# Shaping a minibinder against a MaoC family dehydratase

The target is a MaoC family dehydratase from the Terrabacteria group, and the sequence used may be a single domain of the protein. Its binding site combines a β-strand available for backbone pairing with a neighbouring patch of loops and helices.

Target sequence: MGRLEERVSDPLVSRDLIGRQSDEVLVEIERGAIRKFAEAVGDTTEACLRGELAPPTFPTTIRIPIPGVTYDLSRVLHGGQEYRFERPIRAGDRLRCRTRLQDVYQREGRLGVMTFLIIELEGRDANGERVFSGRSTVIVR

Starting minibinder, 80 residues: MKEYYFLIIYREGNEIRARAKKIKSGNPYYLKLSAQALDVLAAIAAPDEEEALEELERAREELKLSDDEYAKIVALLKEL

Folding the sequences together gives this model.
Amino acid sequence: MGRLEERVSDPLVSRDLIGRQSDEVLVEIERGAIRKFAEAVGDTTEACLRGELAPPTFPTTIRIPIPGVTYDLSRVLHGGQEYRFERPIRAGDRLRCRTRLQDVYQREGRLGVMTFLIIELEGRDANGERVFSGRSTVIVR
Amino acid sequence: MKEYYFLIIYREGNEIRARAKKIKSGNPYYLKLSAQALDVLAAIAAPDEEEALEELERAREELKLSDDEYAKIVALLKEL
């Protein structure tokens, strides 16, 4: 179904949503998940293939929707991604993660007006110390 | 064909270093980088050089990269 939650002129792209945060999600970093990711992206780093350390792009696997912010994935043009690390992500980490809509704006591109969604993600350890943060640019045509 | 710029900034001893690679990829969510167990400070993946430089400028401010460090990384990106 979903008709009630998805509309053609959905305010999801509205600038009123800037600052909207997800709920906090506990993400358990599992050796197997790291290993599968490393294999899928072709990373030959020994520690990553053993599942001990996550490759730097591993946080792309952490997808936490922000309430009210939705868009048609089939219309997404892939934007930039940036991750910062206070320390490497390791197997056994239990990270409290949250996303936030930092900005939304429009630009003219080759195919017309495109909407840019700037989405922040952060993960903290059990002591509340930041382990990583990231920002993703989602471009919707 | 679209080319993606991939950049990591990492600590090696007392120095900040970077690695960059330009790849043609059909799956930008899983951008490839051969990363050895490095003390990575930032990882940037961008669909073009302009966006890569914008992300690097933000990294510069947050990591407090020196002018020399920043210039070396910019040169690395432009050599791809």

Every structure and binding outcome here is a computational prediction, and none comes from an experiment. Each candidate makes one or more swaps in the template, meaning the best design so far.

## The paired strand and the loop before it

At the start, the binder's third strand lies along the target's strand, with binder Leu41, Ala43 and Ala45 making backbone hydrogen bonds to target Phe85, Tyr83 and Gln81, respectively. A long binder loop and a helix also meet the target.

The first candidate combines A37Q and A45L. Binder Ala37, in the loop, only grazes target Thr45 and Leu53, while Ala45 pairs with target Gln81. This variant's engagement with the target likely remains steady, and the template is kept. The new Gln37 brushes target Leu53, and Leu45 preserves the pairing, plausibly because that bond uses only main-chain atoms.

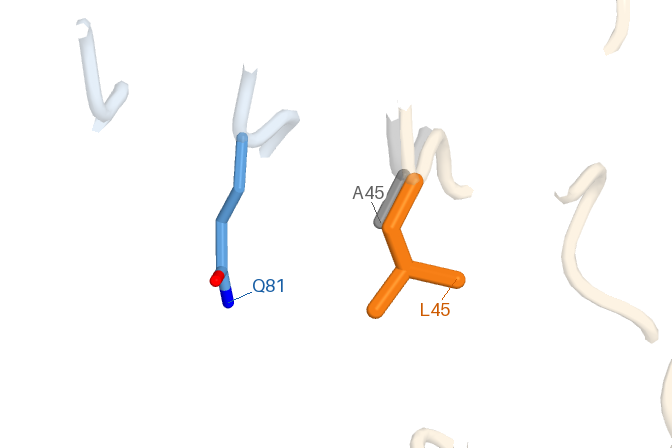
The A45L swap beside target Gln81, with the old side chain gray, the new one orange and the target residue blue. In every panel, a dashed line is a polar contact in that particular model; the description keeps to bonds found in a majority of the models.

Y30L replaces binder Tyr30, a loop residue with no persistent target contact. With this swap, predicted binding suffers. The binder no longer has a dependable position on the target. The contacts do not explain why, although the aromatic ring might help shape the loop.

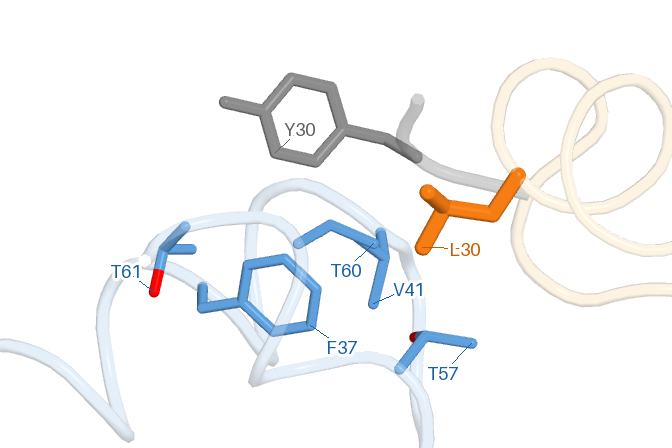
Y30L with target Phe37, Val41, Thr57, Thr60 and Thr61.

L41H changes the binder strand residue whose backbone pairs with target Phe85. Compared with the template, the binder carrying L41H shows a loss of predicted affinity, and its placement becomes uncertain. Histidine can make the same backbone bonds, so the cost may lie in how its polar ring supports the strand.

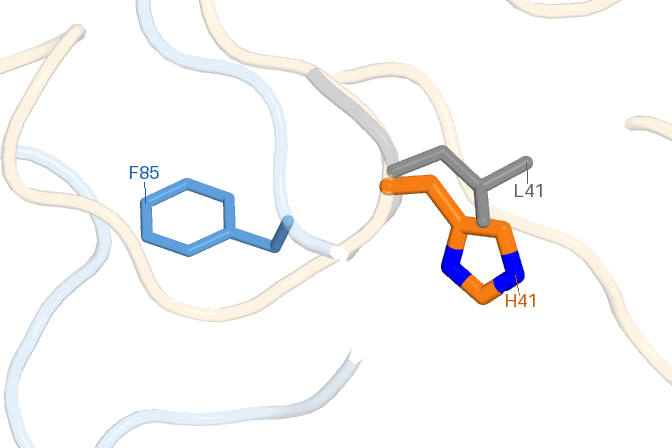
L41H beside target Phe85, with the variant laid onto the template's pose.

## The helix and the long loop

Y29D and E62D come together. Binder Tyr29, in the loop, rests against target His78, while Glu62, in the helix, lies against target Arg84 and forms a salt bridge with it. According to the model, the pair likely enhances binding, and both swaps enter the template.

Binder Asp29 has no lasting contact, and the shorter Asp62 keeps the salt bridge. Elsewhere, binder Ala42 gains contact with target Arg84 as binder Ile44 leaves target Glu82. The interface may settle better around that arginine, but neither swap can be credited alone.

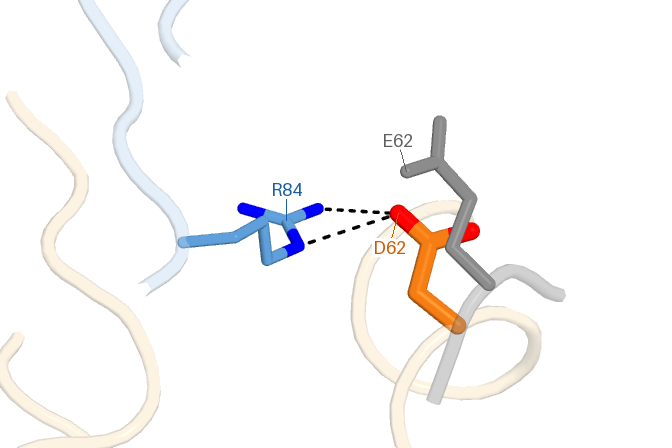
E62D beside target Arg84.

A35R alters binder Ala35, a loop residue that hydrogen-bonds through its backbone to target Thr45 and sits against target Pro56. The variant's engagement likely fades sharply. No reliable bound arrangement emerges, perhaps because a long, charged arginine cannot fit where a methyl group lies close to the target.

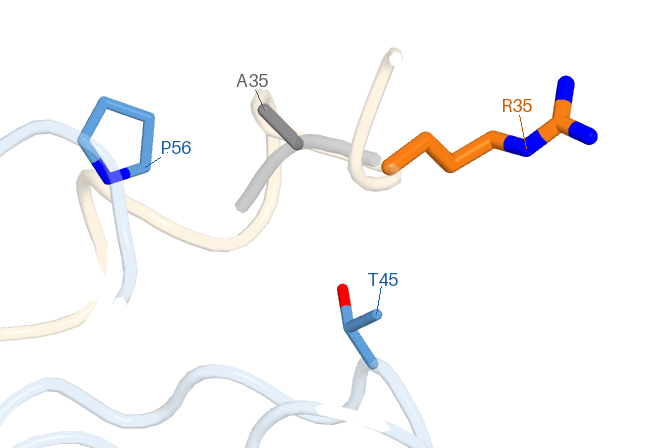
A35R with target Thr45 and Pro56.

R58Y replaces binder Arg58, a helix residue that forms a salt bridge with target Glu82 while lying near the similarly charged target Arg135. Here, predicted binding suffers greatly, leaving no trustworthy complex. Tyrosine would remove the repulsion but also the salt bridge, which suggests that the attraction matters more, or that the ring fits poorly.

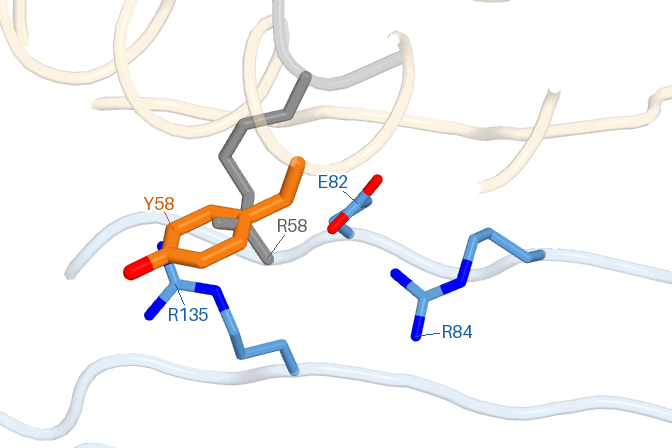
R58Y with target Glu82, Arg84 and Arg135.

The next candidate joins K32S and P47S, both in loops. Binder Lys32 skims target Ala40 and Val41, and binder Pro47 lightly meets target Gly79 and Gly80. Relative to the template, this binder shows a large loss of computed affinity and has no well-defined placement. Losing proline's rigidity could loosen the end of the strand, or serine could be too small at position 32; the effects cannot be separated.

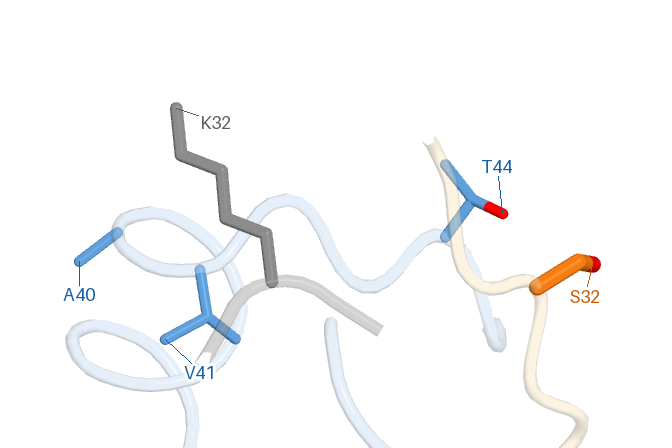
K32S, overlaid on the template's pose, with target Ala40, Val41 and Thr44.

Q36M is paired with A59I. Binder Gln36, in the loop, now only grazes target Thr45, and Ala59, in the helix, just reaches target Arg84. The model indicates that these swaps likely diminish binding, and it cannot place the variant with assurance. Such light contacts explain little, though a branched isoleucine could crowd the helix.

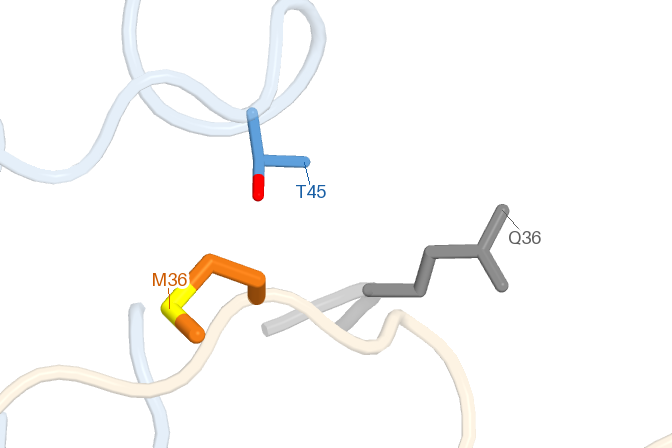
Q36M beside target Thr45.

## The strand and its flanks

L41F and P47A revisit the binder leucine paired with target Phe85 and the proline near target Gly79 and Gly80. This variant's engagement likely weakens a great deal, and its bound position is unresolved. Both candidates that change Leu41 fare worse, as do both that change Pro47. These residues may hold the strand in shape, although the proline is never changed alone.

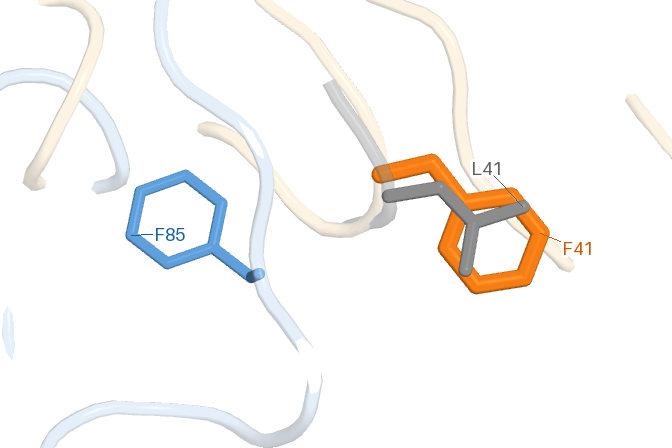
L41F beside target Phe85, superimposed on the template's pose.

L38N changes binder Leu38, which leans from the loop onto target Leu53. In this case, modelled binding suffers badly, with no clear docking arrangement. Neighbouring leucines shield each other from water, and a polar asparagine probably cannot replace that hydrophobic contact.

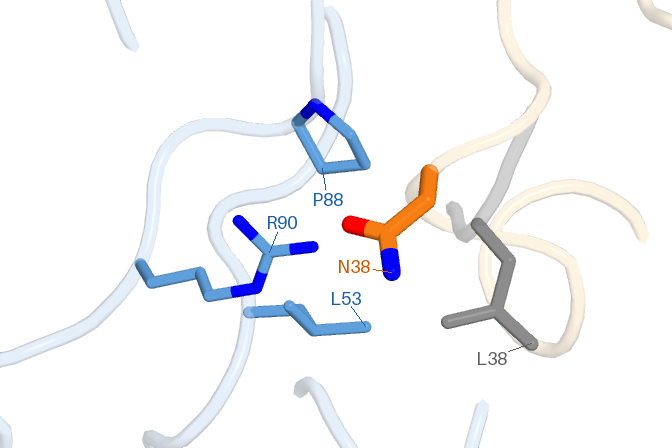
L38N, laid onto the template's pose, with target Leu53, Pro88 and Arg90.

V40L acts just before the strand, where binder Val40 nestles against target Pro56 and Phe85. Next to the template, the binder carrying V40L shows a steep loss of predicted affinity and cannot be placed reliably. Both side chains are hydrophobic, so shape is the likely issue: leucine is longer and branches farther from the backbone.

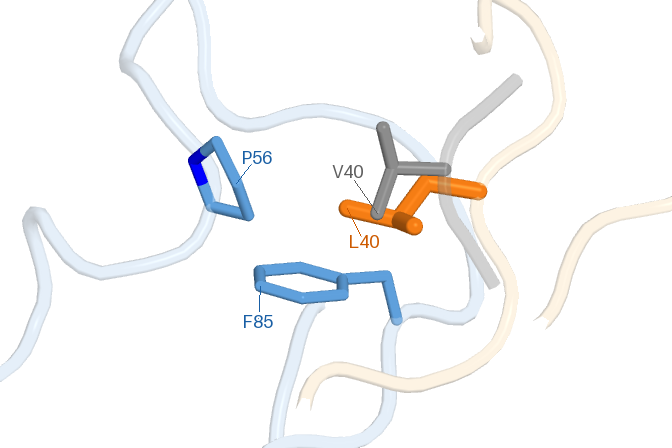
V40L with target Pro56 and Phe85.

A43G removes the methyl group from binder Ala43, the strand residue paired with target Tyr83. From what the model says, A43G likely diminishes binding severely. No convincing complex remains. Glycine can still form backbone hydrogen bonds, but its flexibility probably makes an ordered strand more costly to maintain.

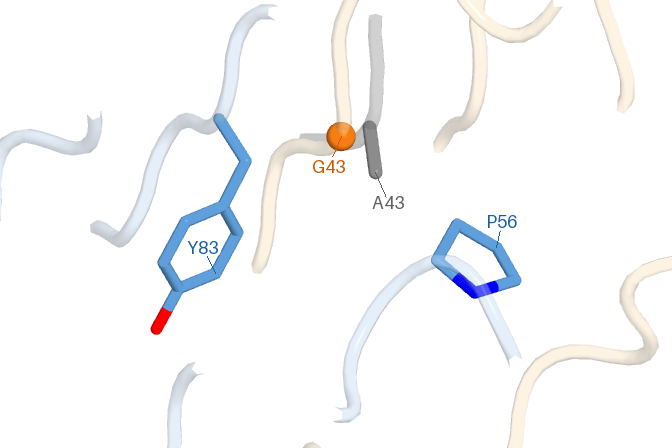
A43G with target Pro56 and Tyr83.

## Side chains along the loop and strand

K32H changes binder Lys32, the loop residue that skims target Ala40 and Val41. The variant's engagement with the target likely intensifies, and it becomes the template. His32 lies against target Val41, Asp43, Pro55 and Pro56 and hydrogen-bonds to Asp43. Binder Asp29 also gains a salt bridge with target Arg63, and binder Tyr30 settles onto target Val41.

A compact ring with polar nitrogens may anchor the loop better than a flexible lysine does. Serine, tried here alongside P47S, would offer much less packing surface.

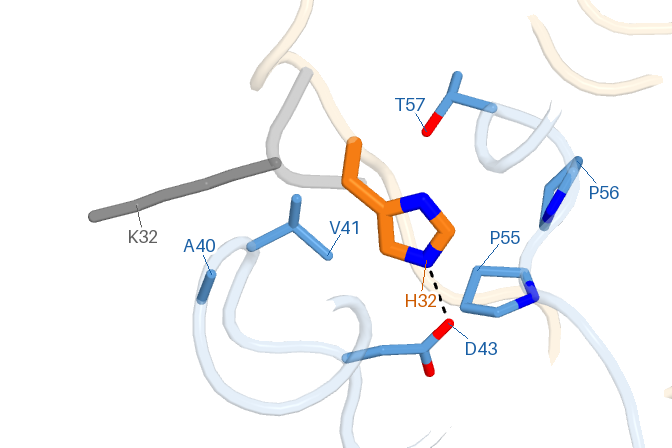
K32H with target Ala40, Val41, Asp43, Pro55, Pro56 and Thr57.

A42L enlarges binder Ala42, a strand residue touching target Arg84. With A42L, predicted binding suffers, so alanine stays. Leu42 reaches both Glu82 and Arg84 on the target, but binder Glu55 loses its packing against that glutamate. The leucine may intrude on space the helix uses, so a new contact need not be a net gain.

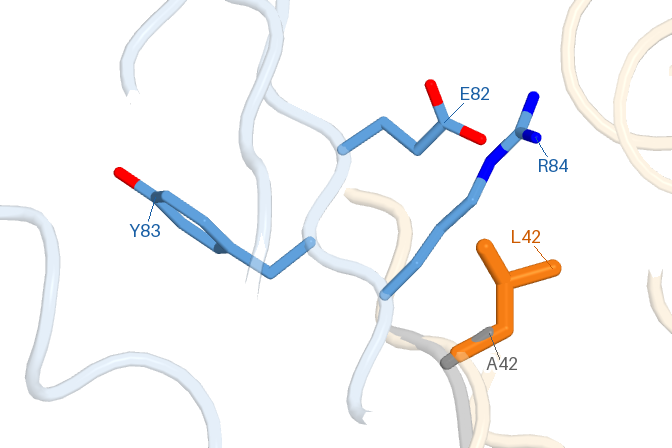
A42L with target Glu82, Tyr83 and Arg84.

S34N replaces binder Ser34, a loop residue hydrogen-bonded to target Asp43. Compared with the template, the binder carrying S34N shows a gain in predicted affinity, and the swap is carried forward. Asn34 rests against target Thr44 and hydrogen-bonds to both its backbone and its side chain. The longer amide, able to donate and accept hydrogen bonds, seems well matched to this polar loop.

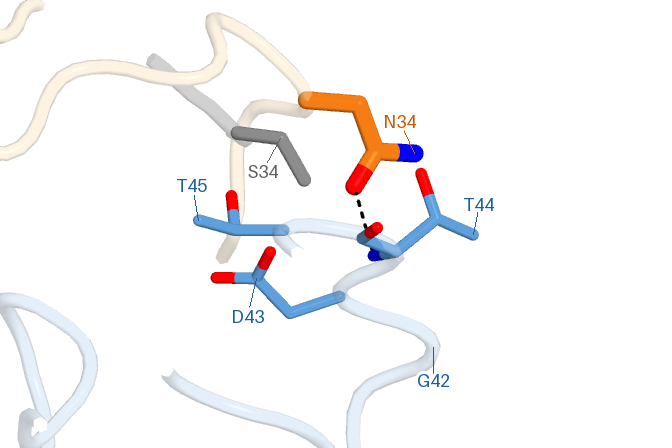
S34N with target Gly42, Asp43, Thr44 and Thr45.

A37E changes binder Ala37, a loop residue with no consistent target contact in this template. The model suggests that A37E likely diminishes binding greatly, and the swap is dropped. With no dependable complex, the cause is unclear. Glutamine is tolerated here in the earlier candidate with A45L, so the negative charge may be responsible, perhaps through repulsion from target Glu46 or Glu52.

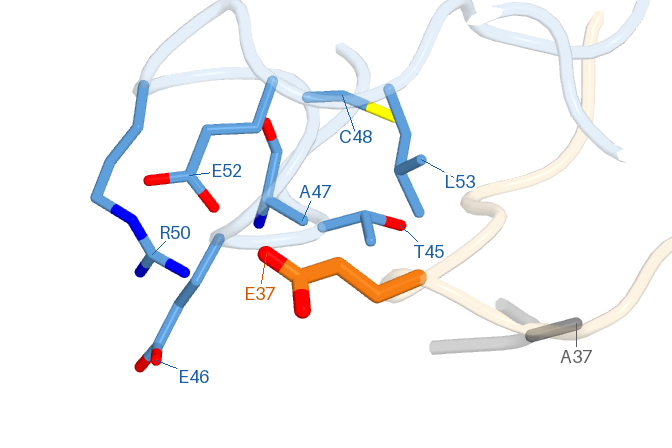
A37E, overlaid on the template's pose, with target residues including Thr45, Glu46, Arg50, Glu52 and Leu53.

## The whole interface

The best design carries Y29D, K32H, S34N and E62D. Its predicted binding is far better than that of the starting design, and its interface is modelled with confidence.

Final sequence: MKEYYFLIIYREGNEIRARAKKIKSGNPDYLHLNAQALDVLAAIAAPDEEEALEELERAREDLKLSDDEYAKIVALLKEL

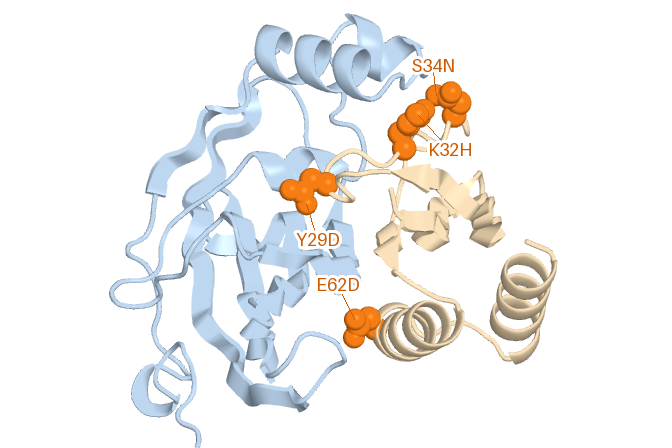
The final complex, with the target pale blue, the binder pale orange and side chains that differ from the start shown as orange spheres.

The predictions favor a binder that pairs its strand with target Gln81, Tyr83 and Phe85 through the backbone. Side chains still matter along that strand: leucine is preferred at binder position 41 and alanine at 42 and 43, while 45 appears more tolerant. Just before it, binder Leu38 supplies hydrophobic contact with target Leu53, and compact Val40 fits target Pro56 and Phe85.

Earlier in the loop, the predictions favor binder Tyr30 against target Phe37 and Val41, His32 against target Val41 and Asp43, an amide at 34 for target Thr44, and a small residue at 35. In the final model, binder Asp29 touches target Thr60 and hydrogen-bonds to target Gln81, though its contribution is not separated from that of Asp62. On the helix, complementary charges are favored, with binder Arg58 facing target Glu82 and an acid at 62 facing target Arg84.

The same predictions argue against glycine at binder position 43, added bulk at 35, 40 or 42, a polar residue at 38, a negative charge at 37 and, less certainly, the loss of Pro47.